Editing a nanobody against a HEAT repeat protein

A phenylalanine on one of the target's helices draws side chains from all three binding loops (CDRs) of the starting nanobody, and from its framework too. The target is a HEAT repeat domain-containing protein from a candidate division KSB1 bacterium. All structures and binding effects here are computed, not measured.

Target: MKKNNWRFVFAAIVLLGLFPLHGQATQRSAASVVKEPRKLSTVLRNYNNCLRAEVEGVVESAIFHTIILRLKAPQEDYSKLIAELQRLSFAAGNPRLRYQAFLGATLLANAEQFLDAGQSEHLQTFTDDRRVEFFAEIATLLENQFADL

Starting nanobody: QVQLQESGGGLVQPGGSLRLSCAASGRIFSISLLGWFRQAPGKGREFVASILSTSTIPDYTDSVKGRFTISRDNAKNTMYLQMNNLKPEDTATYYCARRYFDLRGGGYEEFDHWGQGTQVTVSS

The predicted pose of the binder on its target:
Amino acid sequence: MKKNNWRFVFAAIVLLGLFPLHGQATQRSAASVVKEPRKLSTVLRNYNNCLRAEVEGVVESAIFHTIILRLKAPQEDYSKLIAELQRLSFAAGNPRLRYQAFLGATLLANAEQFLDAGQSEHLQTFTDDRRVEFFAEIATLLENQFADL
Amino acid sequence: QVQLQESGGGLVQPGGSLRLSCAASGRIFSISLLGWFRQAPGKGREFVASILSTSTIPDYTDSVKGRFTISRDNAKNTMYLQMNNLKPEDTATYYCARRYFDLRGGGYEEFDHWGQGTQVTVSS
Repeated sequence: MKKNNWRFVFAAIVLLGLFPLHGQATQRSAASVVKEPRKLSTVLRNYNNCLRAEVEGVVESAIFHTIILRLKAPQEDYSKLIAELQRLSFAAGNPRLRYQAFLGATLLANAEQFLDAGQSEHLQTFTDDRRVEFFAEIATLLENQFADL
Repeated sequence: QVQLQESGGGLVQPGGSLRLSCAASGRIFSISLLGWFRQAPGKGREFVASILSTSTIPDYTDSVKGRFTISRDNAKNTMYLQMNNLKPEDTATYYCARRYFDLRGGGYEEFDHWGQGTQVTVSS
């Protein structure tokens, strides 16, 4: 595991064609980069770029992956991603993206206030192809947070 | 239903400061995205700053970074915008906004609430 330079596995960027990038079209070989600090800073920057992409599928996938990364590596600095998710929650044209970004900003900022360890571990079992179920599960876990103050 | 009321606008010289307030009343949600927007004469409404009600991480449009600070006092249901080093380009009607989502029932329902605006005029 640590003996191979881990590569973060994410579907936020799908590269096709002329670039001989490792893991591009087949996905992202299952190499995890969570245990490599240099790779984590690059991954955080890449997700920030993907959140600004024009292709909505790239943005939606980036929201999913930033939440997963936050749950797996809570010690990293997520402040730039939080700011971008807040921007999307106001400014995205697609209401689904505004909703997903709202959930993302909430969890990146305060996951431990809303999720116990079991819930966090459960959410971490989701894959990108189950994004609809993933965000519905988050909404269910957080639904009581709309209590009037 | 949330009601939002801005205050603190006025006329100020370039380089001056103003502090805007946005008081919320009525139904208050624990998780809301709070924002300031502005609209100059003849232009569309533009984003200025936002902060999630449960976070300390703000977001700003580039032209105000380092000069404006968004903050909130959840006990008073009030959001603030401290505006320093004001420039003529900051002249606009400033609006506060709250966005939240009702997550009950496994779905989402989006709500937007806007104040009526407060005028900020920066002129020499």

Numbering runs sequentially along each chain, which makes that phenylalanine target F90. Edits always refer to the binder. Each trial is built on and compared with the reference, the best design so far, initially the starting nanobody.

Trial 1 combines S55G and R99L. Binder S55 grazes the target, while R99 rests on target F90 and hydrogen-bonds to the backbone of S89 and F90, near the target's like-charged R98. In this variant, the predicted interaction is greatly weakened. No reliable bound arrangement emerges, so contacts cannot show which edit is responsible.

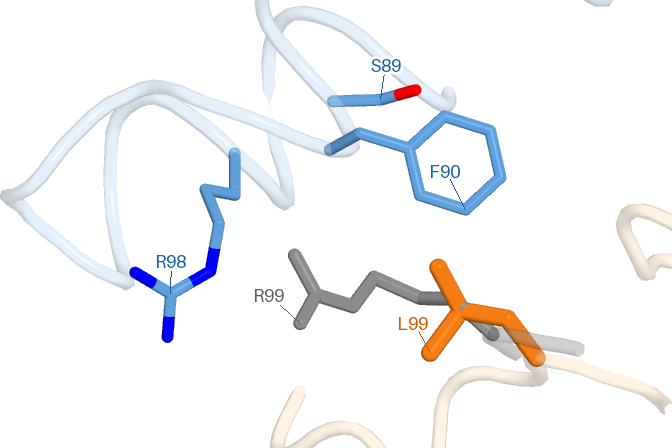
R99L beside target S89, F90 and R98, with the old side chain gray, the new one orange and target residues blue. In every panel, a dashed line is a polar contact in that particular model; the discussion ignores those that don't recur across predictions.

Trial 2 pairs F29Y with T54N. Binder F29 lies against target F146, and T54 makes a backbone hydrogen bond to target N110. In summary, the prediction is a neutral change, and the reference stays. Y29 now touches target D148, while N54 keeps the hydrogen bond, plausibly because a backbone bond depends little on the side chain.

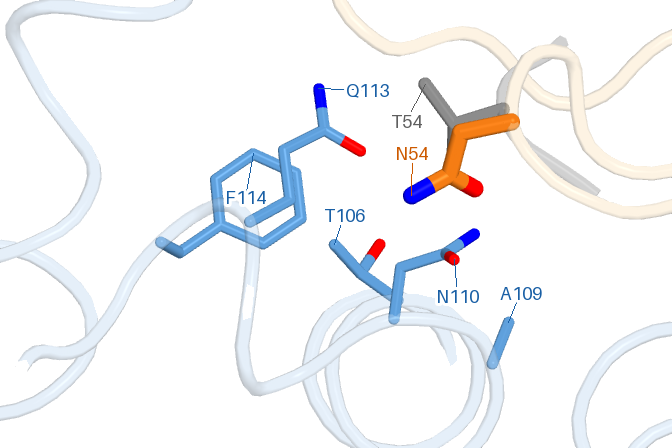
T54N near target T106, A109 and N110.

Trial 3 makes R99S, F101L and Y108N in CDR3. Binder R99 meets target F90, F101 lies against target R98, Y99 and F102, and Y108 also touches target Y99. Given these edits, predicted binding drops sharply. The complex is too uncertain to read, though removing two aromatic rings may cost packing.

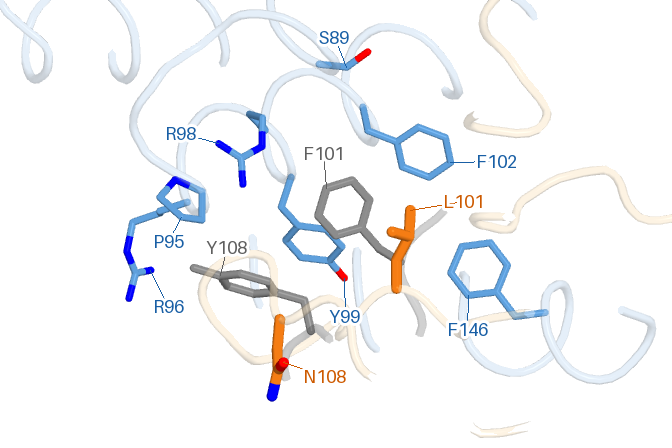
F101L and Y108N near target R98, Y99 and F102.

Trial 4 joins S30N and R99Y, whose original residues hydrogen-bond to the target backbone, S30 at Q145 and R99 at S89 and F90. This variant's affinity is estimated to be far lower than the reference's. No dependable binding geometry is available to explain why.

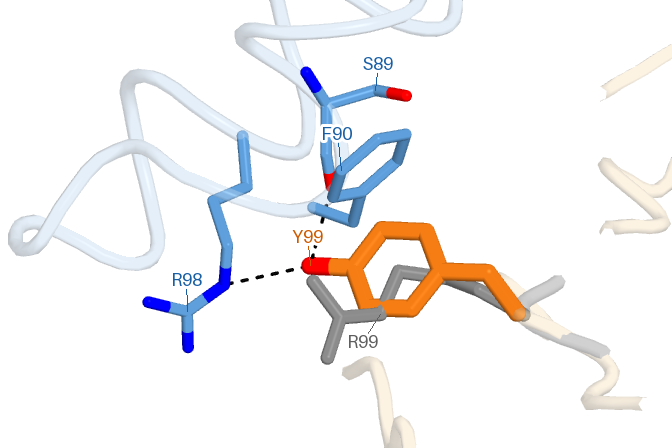
R99Y beside target S89, F90 and R98.

Trial 5 couples R99S, beside target F90, with L103E. Binder L103 nestles among target Y99, A139, L142, E143 and F146. Under these edits, computed affinity moves steeply downward. The binder's placement is unresolved, but glutamate probably suits this patch poorly, since it is largely nonpolar and already holds an acid.

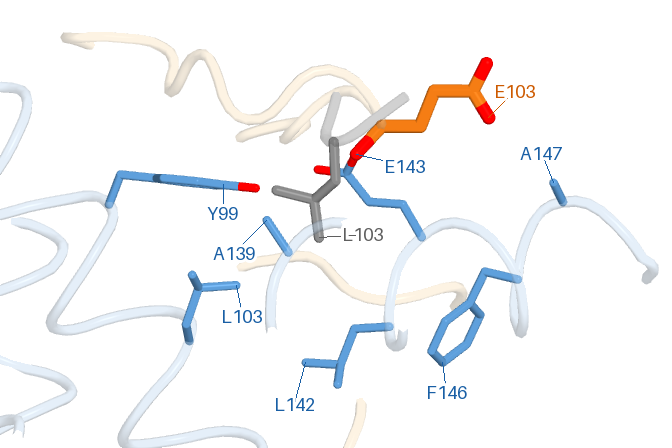
L103E among target Y99, L142, E143 and F146.

Trial 6 makes L52N and D59I in CDR2. Binder L52 contacts target Q86, F102, A105 and T106, and D59 touches target A83. The predicted result for binding is a loss relative to the reference. I59 adds contact with target Q86, but N52 touches only Q86 and loses its backbone hydrogen bond there. Giving up leucine's nonpolar packing is a likely cause.

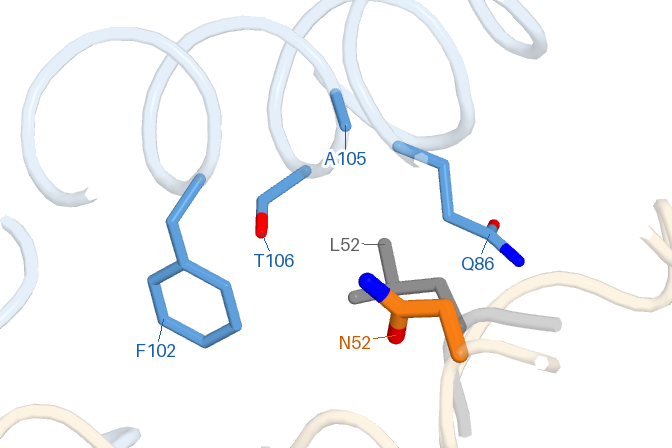
L52N beside target Q86, F102, A105 and T106.

Trial 7 brings I28V and L103K. The backbone of binder I28 bonds to that of target L149, and L103 fills the patch around target F146. The modelled interaction is weakened in this variant. V28 loses the backbone bond, and K103 trades its packing for a hydrogen bond to target T140, again suggesting that charge fits this patch badly.

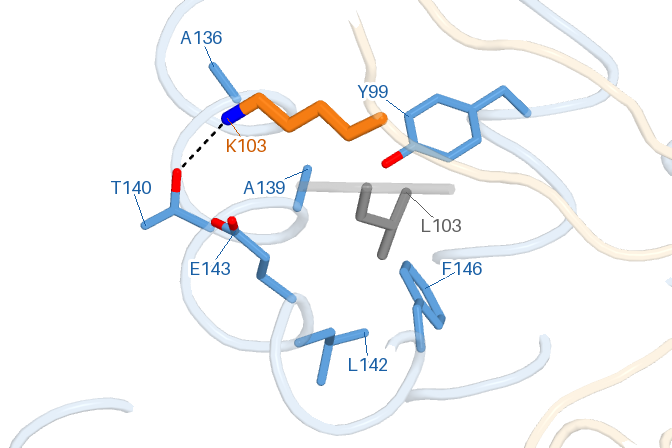
L103K among target Y99, T140, E143 and F146.

Trial 8 combines L33W, I57M and Y108L. Binder L33 sits among target Q86, S89, F90 and F102, I57 rests on target S79 and I82, and Y108 meets target Y99. The prediction amounts to a large setback. No trustworthy complex results, although tryptophan may simply be too bulky for that space.

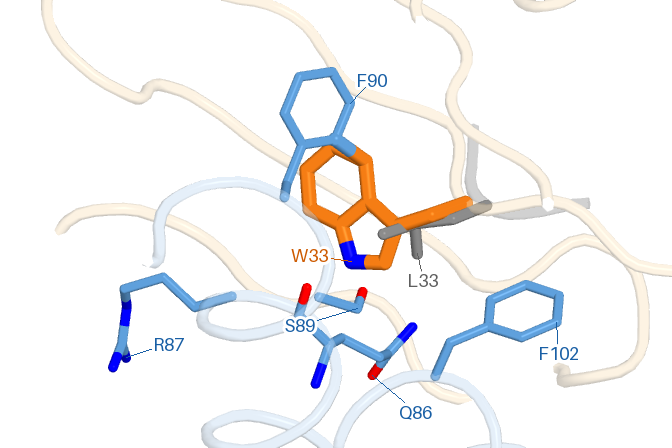
L33W among target Q86, S89, F90 and F102.

Trial 9 introduces L34P, R99I and Y108D. Binder L34 skims target F90, R99 leans on it, and Y108 touches target Y99. With these edits, predicted binding falls a long way. I99 still meets target F90 without the hydrogen bonds, and D108 only brushes target Y99. That lost packing may matter, and proline could disturb the binder's backbone.

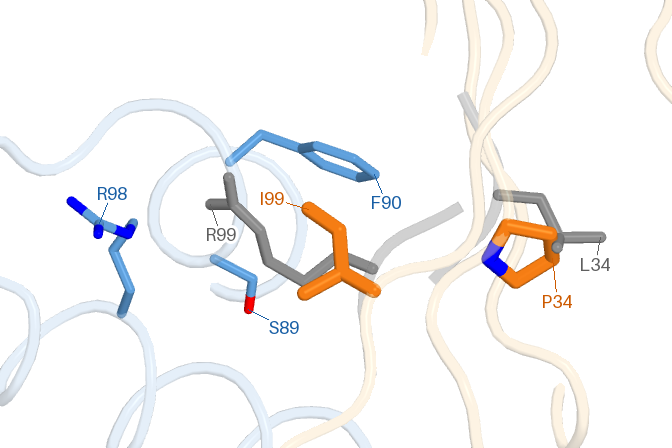
R99I and L34P near target S89, F90 and R98.

Trial 10 pairs G35K with I57Y. Binder G35 just reaches target F90, while I57 lies along target S79 and I82. Affinity is estimated to be far below the reference's. The variant finds no convincing placement, perhaps because a long, charged lysine cannot fit where glycine sat.

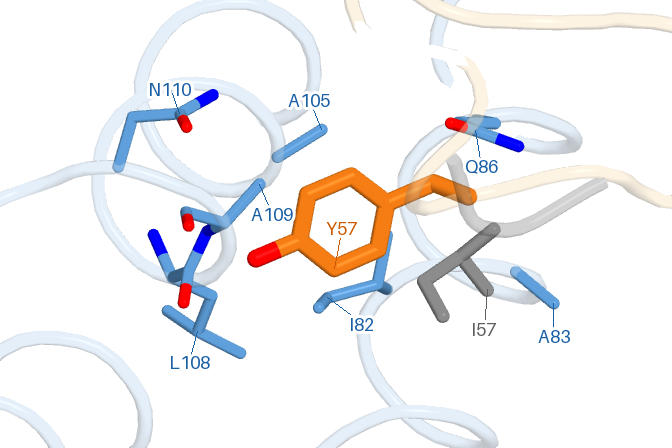
I57Y, with the variant laid onto the reference's pose, near target I82, A83 and Q86.

Trial 11 makes I31D, S32L and D102L. Binder I31 contacts target F102, T106, F114 and Q145, whereas S32 and D102 hardly engage the target. Under these edits, computed affinity moves sharply downward. L102 reaches target A147, but D31 loses its packing and binder R27 loses its salt bridge. A carboxylate is probably unwelcome among those aromatic rings.

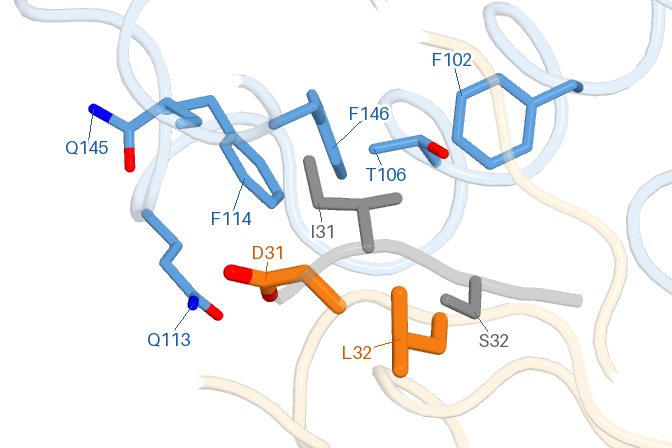
I31D and S32L near target F102, F114, Q145 and F146.

Trial 12 combines L52Y and F101M, at two binder positions that both touch target F102. For binding, the computed result is a heavy loss against the reference. No clear pose emerges, so crowding by tyrosine and loss of the binder's phenyl ring are only possible explanations.

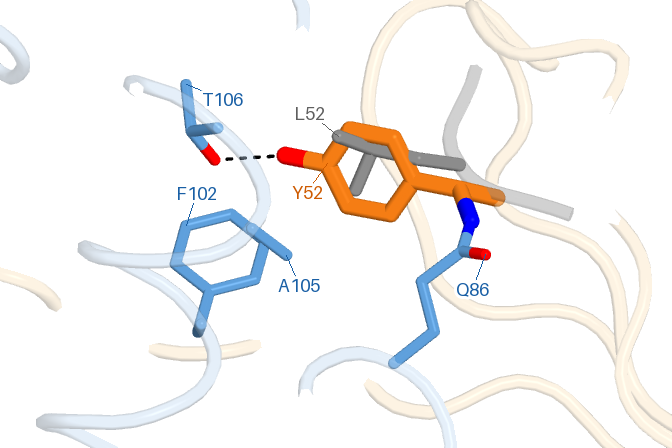
L52Y beside target Q86, F102, A105 and T106.

Trial 13 joins R27A and P58F. Binder R27 forms a salt bridge with target D148, and P58 grazes target A83 and Q86. In this variant, the predicted interaction is much weaker. F58 remains peripheral, and A27 only brushes target L149. The missing salt bridge is a plausible cause, though replacing proline could also alter CDR2.

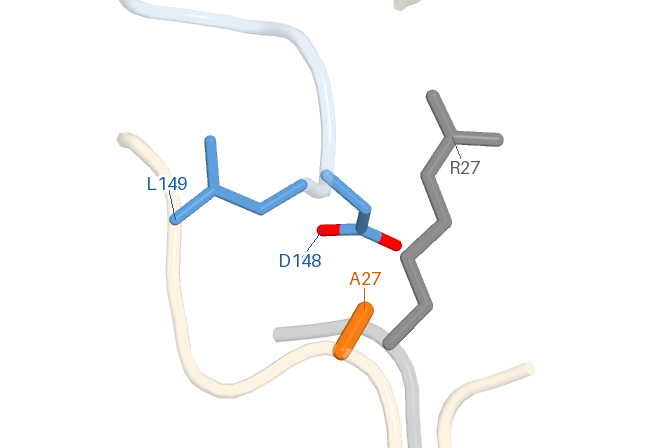
R27A beside target D148 and L149.

Trial 14 pairs R99L with L103I. Binder R99 bonds to the target backbone near target R98, and L103 occupies the patch around target F146. The prediction is an improvement, and this variant becomes the reference. L99 lies against target S89 and F90, I103 keeps leucine's partners, and binder S50 gains hydrogen bonding to target Q86.

Relieving repulsion from target R98 while keeping nonpolar contact may help, but neither edit is tested alone. Since R99L also appears in trial 1, suspicion there shifts toward S55G or the combination.

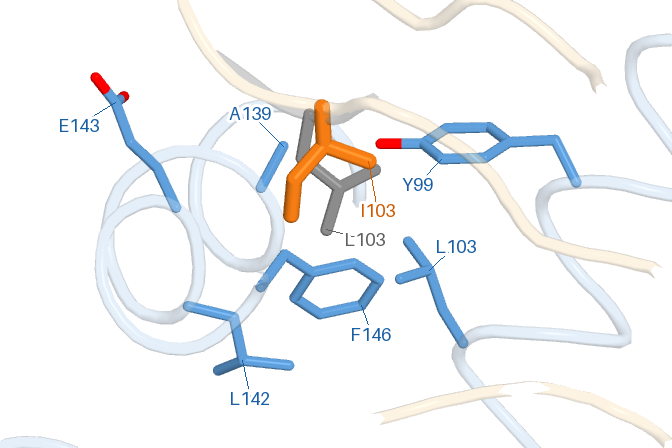
L103I among target Y99, A139, L142, E143 and F146.

Trial 15 adds I31V, I57Y and D102I. In the new reference, binder I31 touches target F102, F114 and F146, I57 touches target S79 and I82, and D102 has no consistent partner. Given these edits, predicted binding rises, and all three are kept. V31 and Y57 retain those partners, I102 reaches target D148, and binder R27 gains a hydrogen bond to the backbone of target L149.

Removing an acid near target D148 may contribute, although the edits cannot be separated. The tolerance of I57Y here makes G35K the likelier problem in trial 10.

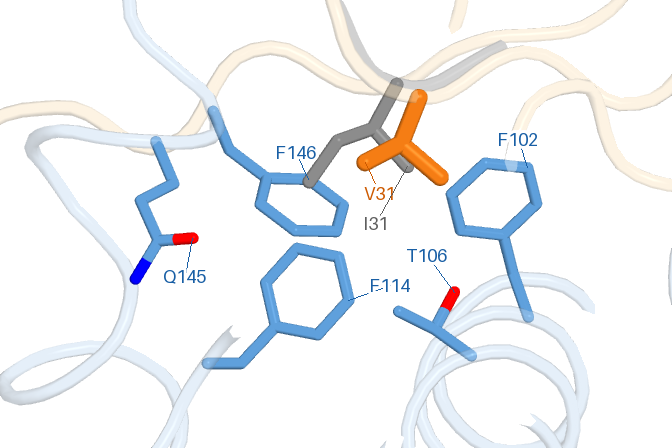
I31V beside target F102, F114 and F146.

The best design overall carries I31V, I57Y, R99L, D102I and L103I. Its interface is confidently modelled, and it is predicted to bind far better than the starting nanobody.

Final nanobody: QVQLQESGGGLVQPGGSLRLSCAASGRIFSVSLLGWFRQAPGKGREFVASILSTSTYPDYTDSVKGRFTISRDNAKNTMYLQMNNLKPEDTATYYCARLYFIIRGGGYEEFDHWGQGTQVTVSS

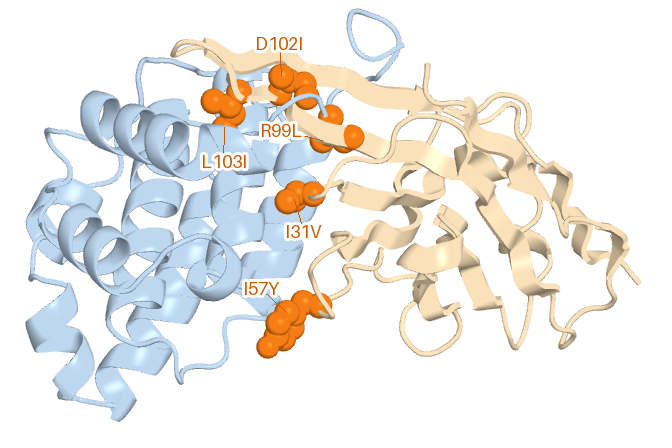
The final complex, with the target pale blue, the binder pale orange and side chains that differ from the start as orange spheres.

The predictions favor nonpolar side chains of moderate size against this target's aromatic residues: binder L33 and L99 at target F90, binder V31 and L52 at target F102, and binder I103 at target Y99 and F146. They also favor keeping the rings of binder F101 and Y108 against target Y99. Charge belongs where it has a partner, as with binder R27 and target D148, binder D59 and target R87, and binder E110 and target K2 and R98. Binder position 57 accepts tyrosine, and 102 accepts isoleucine.

Because every trial combines edits, these preferences remain inferences. With that caution, the predictions argue against charge at binder positions 31 and 103, added bulk at 33, 35 and 52, a small polar residue at 52, and removing the arginine at 27.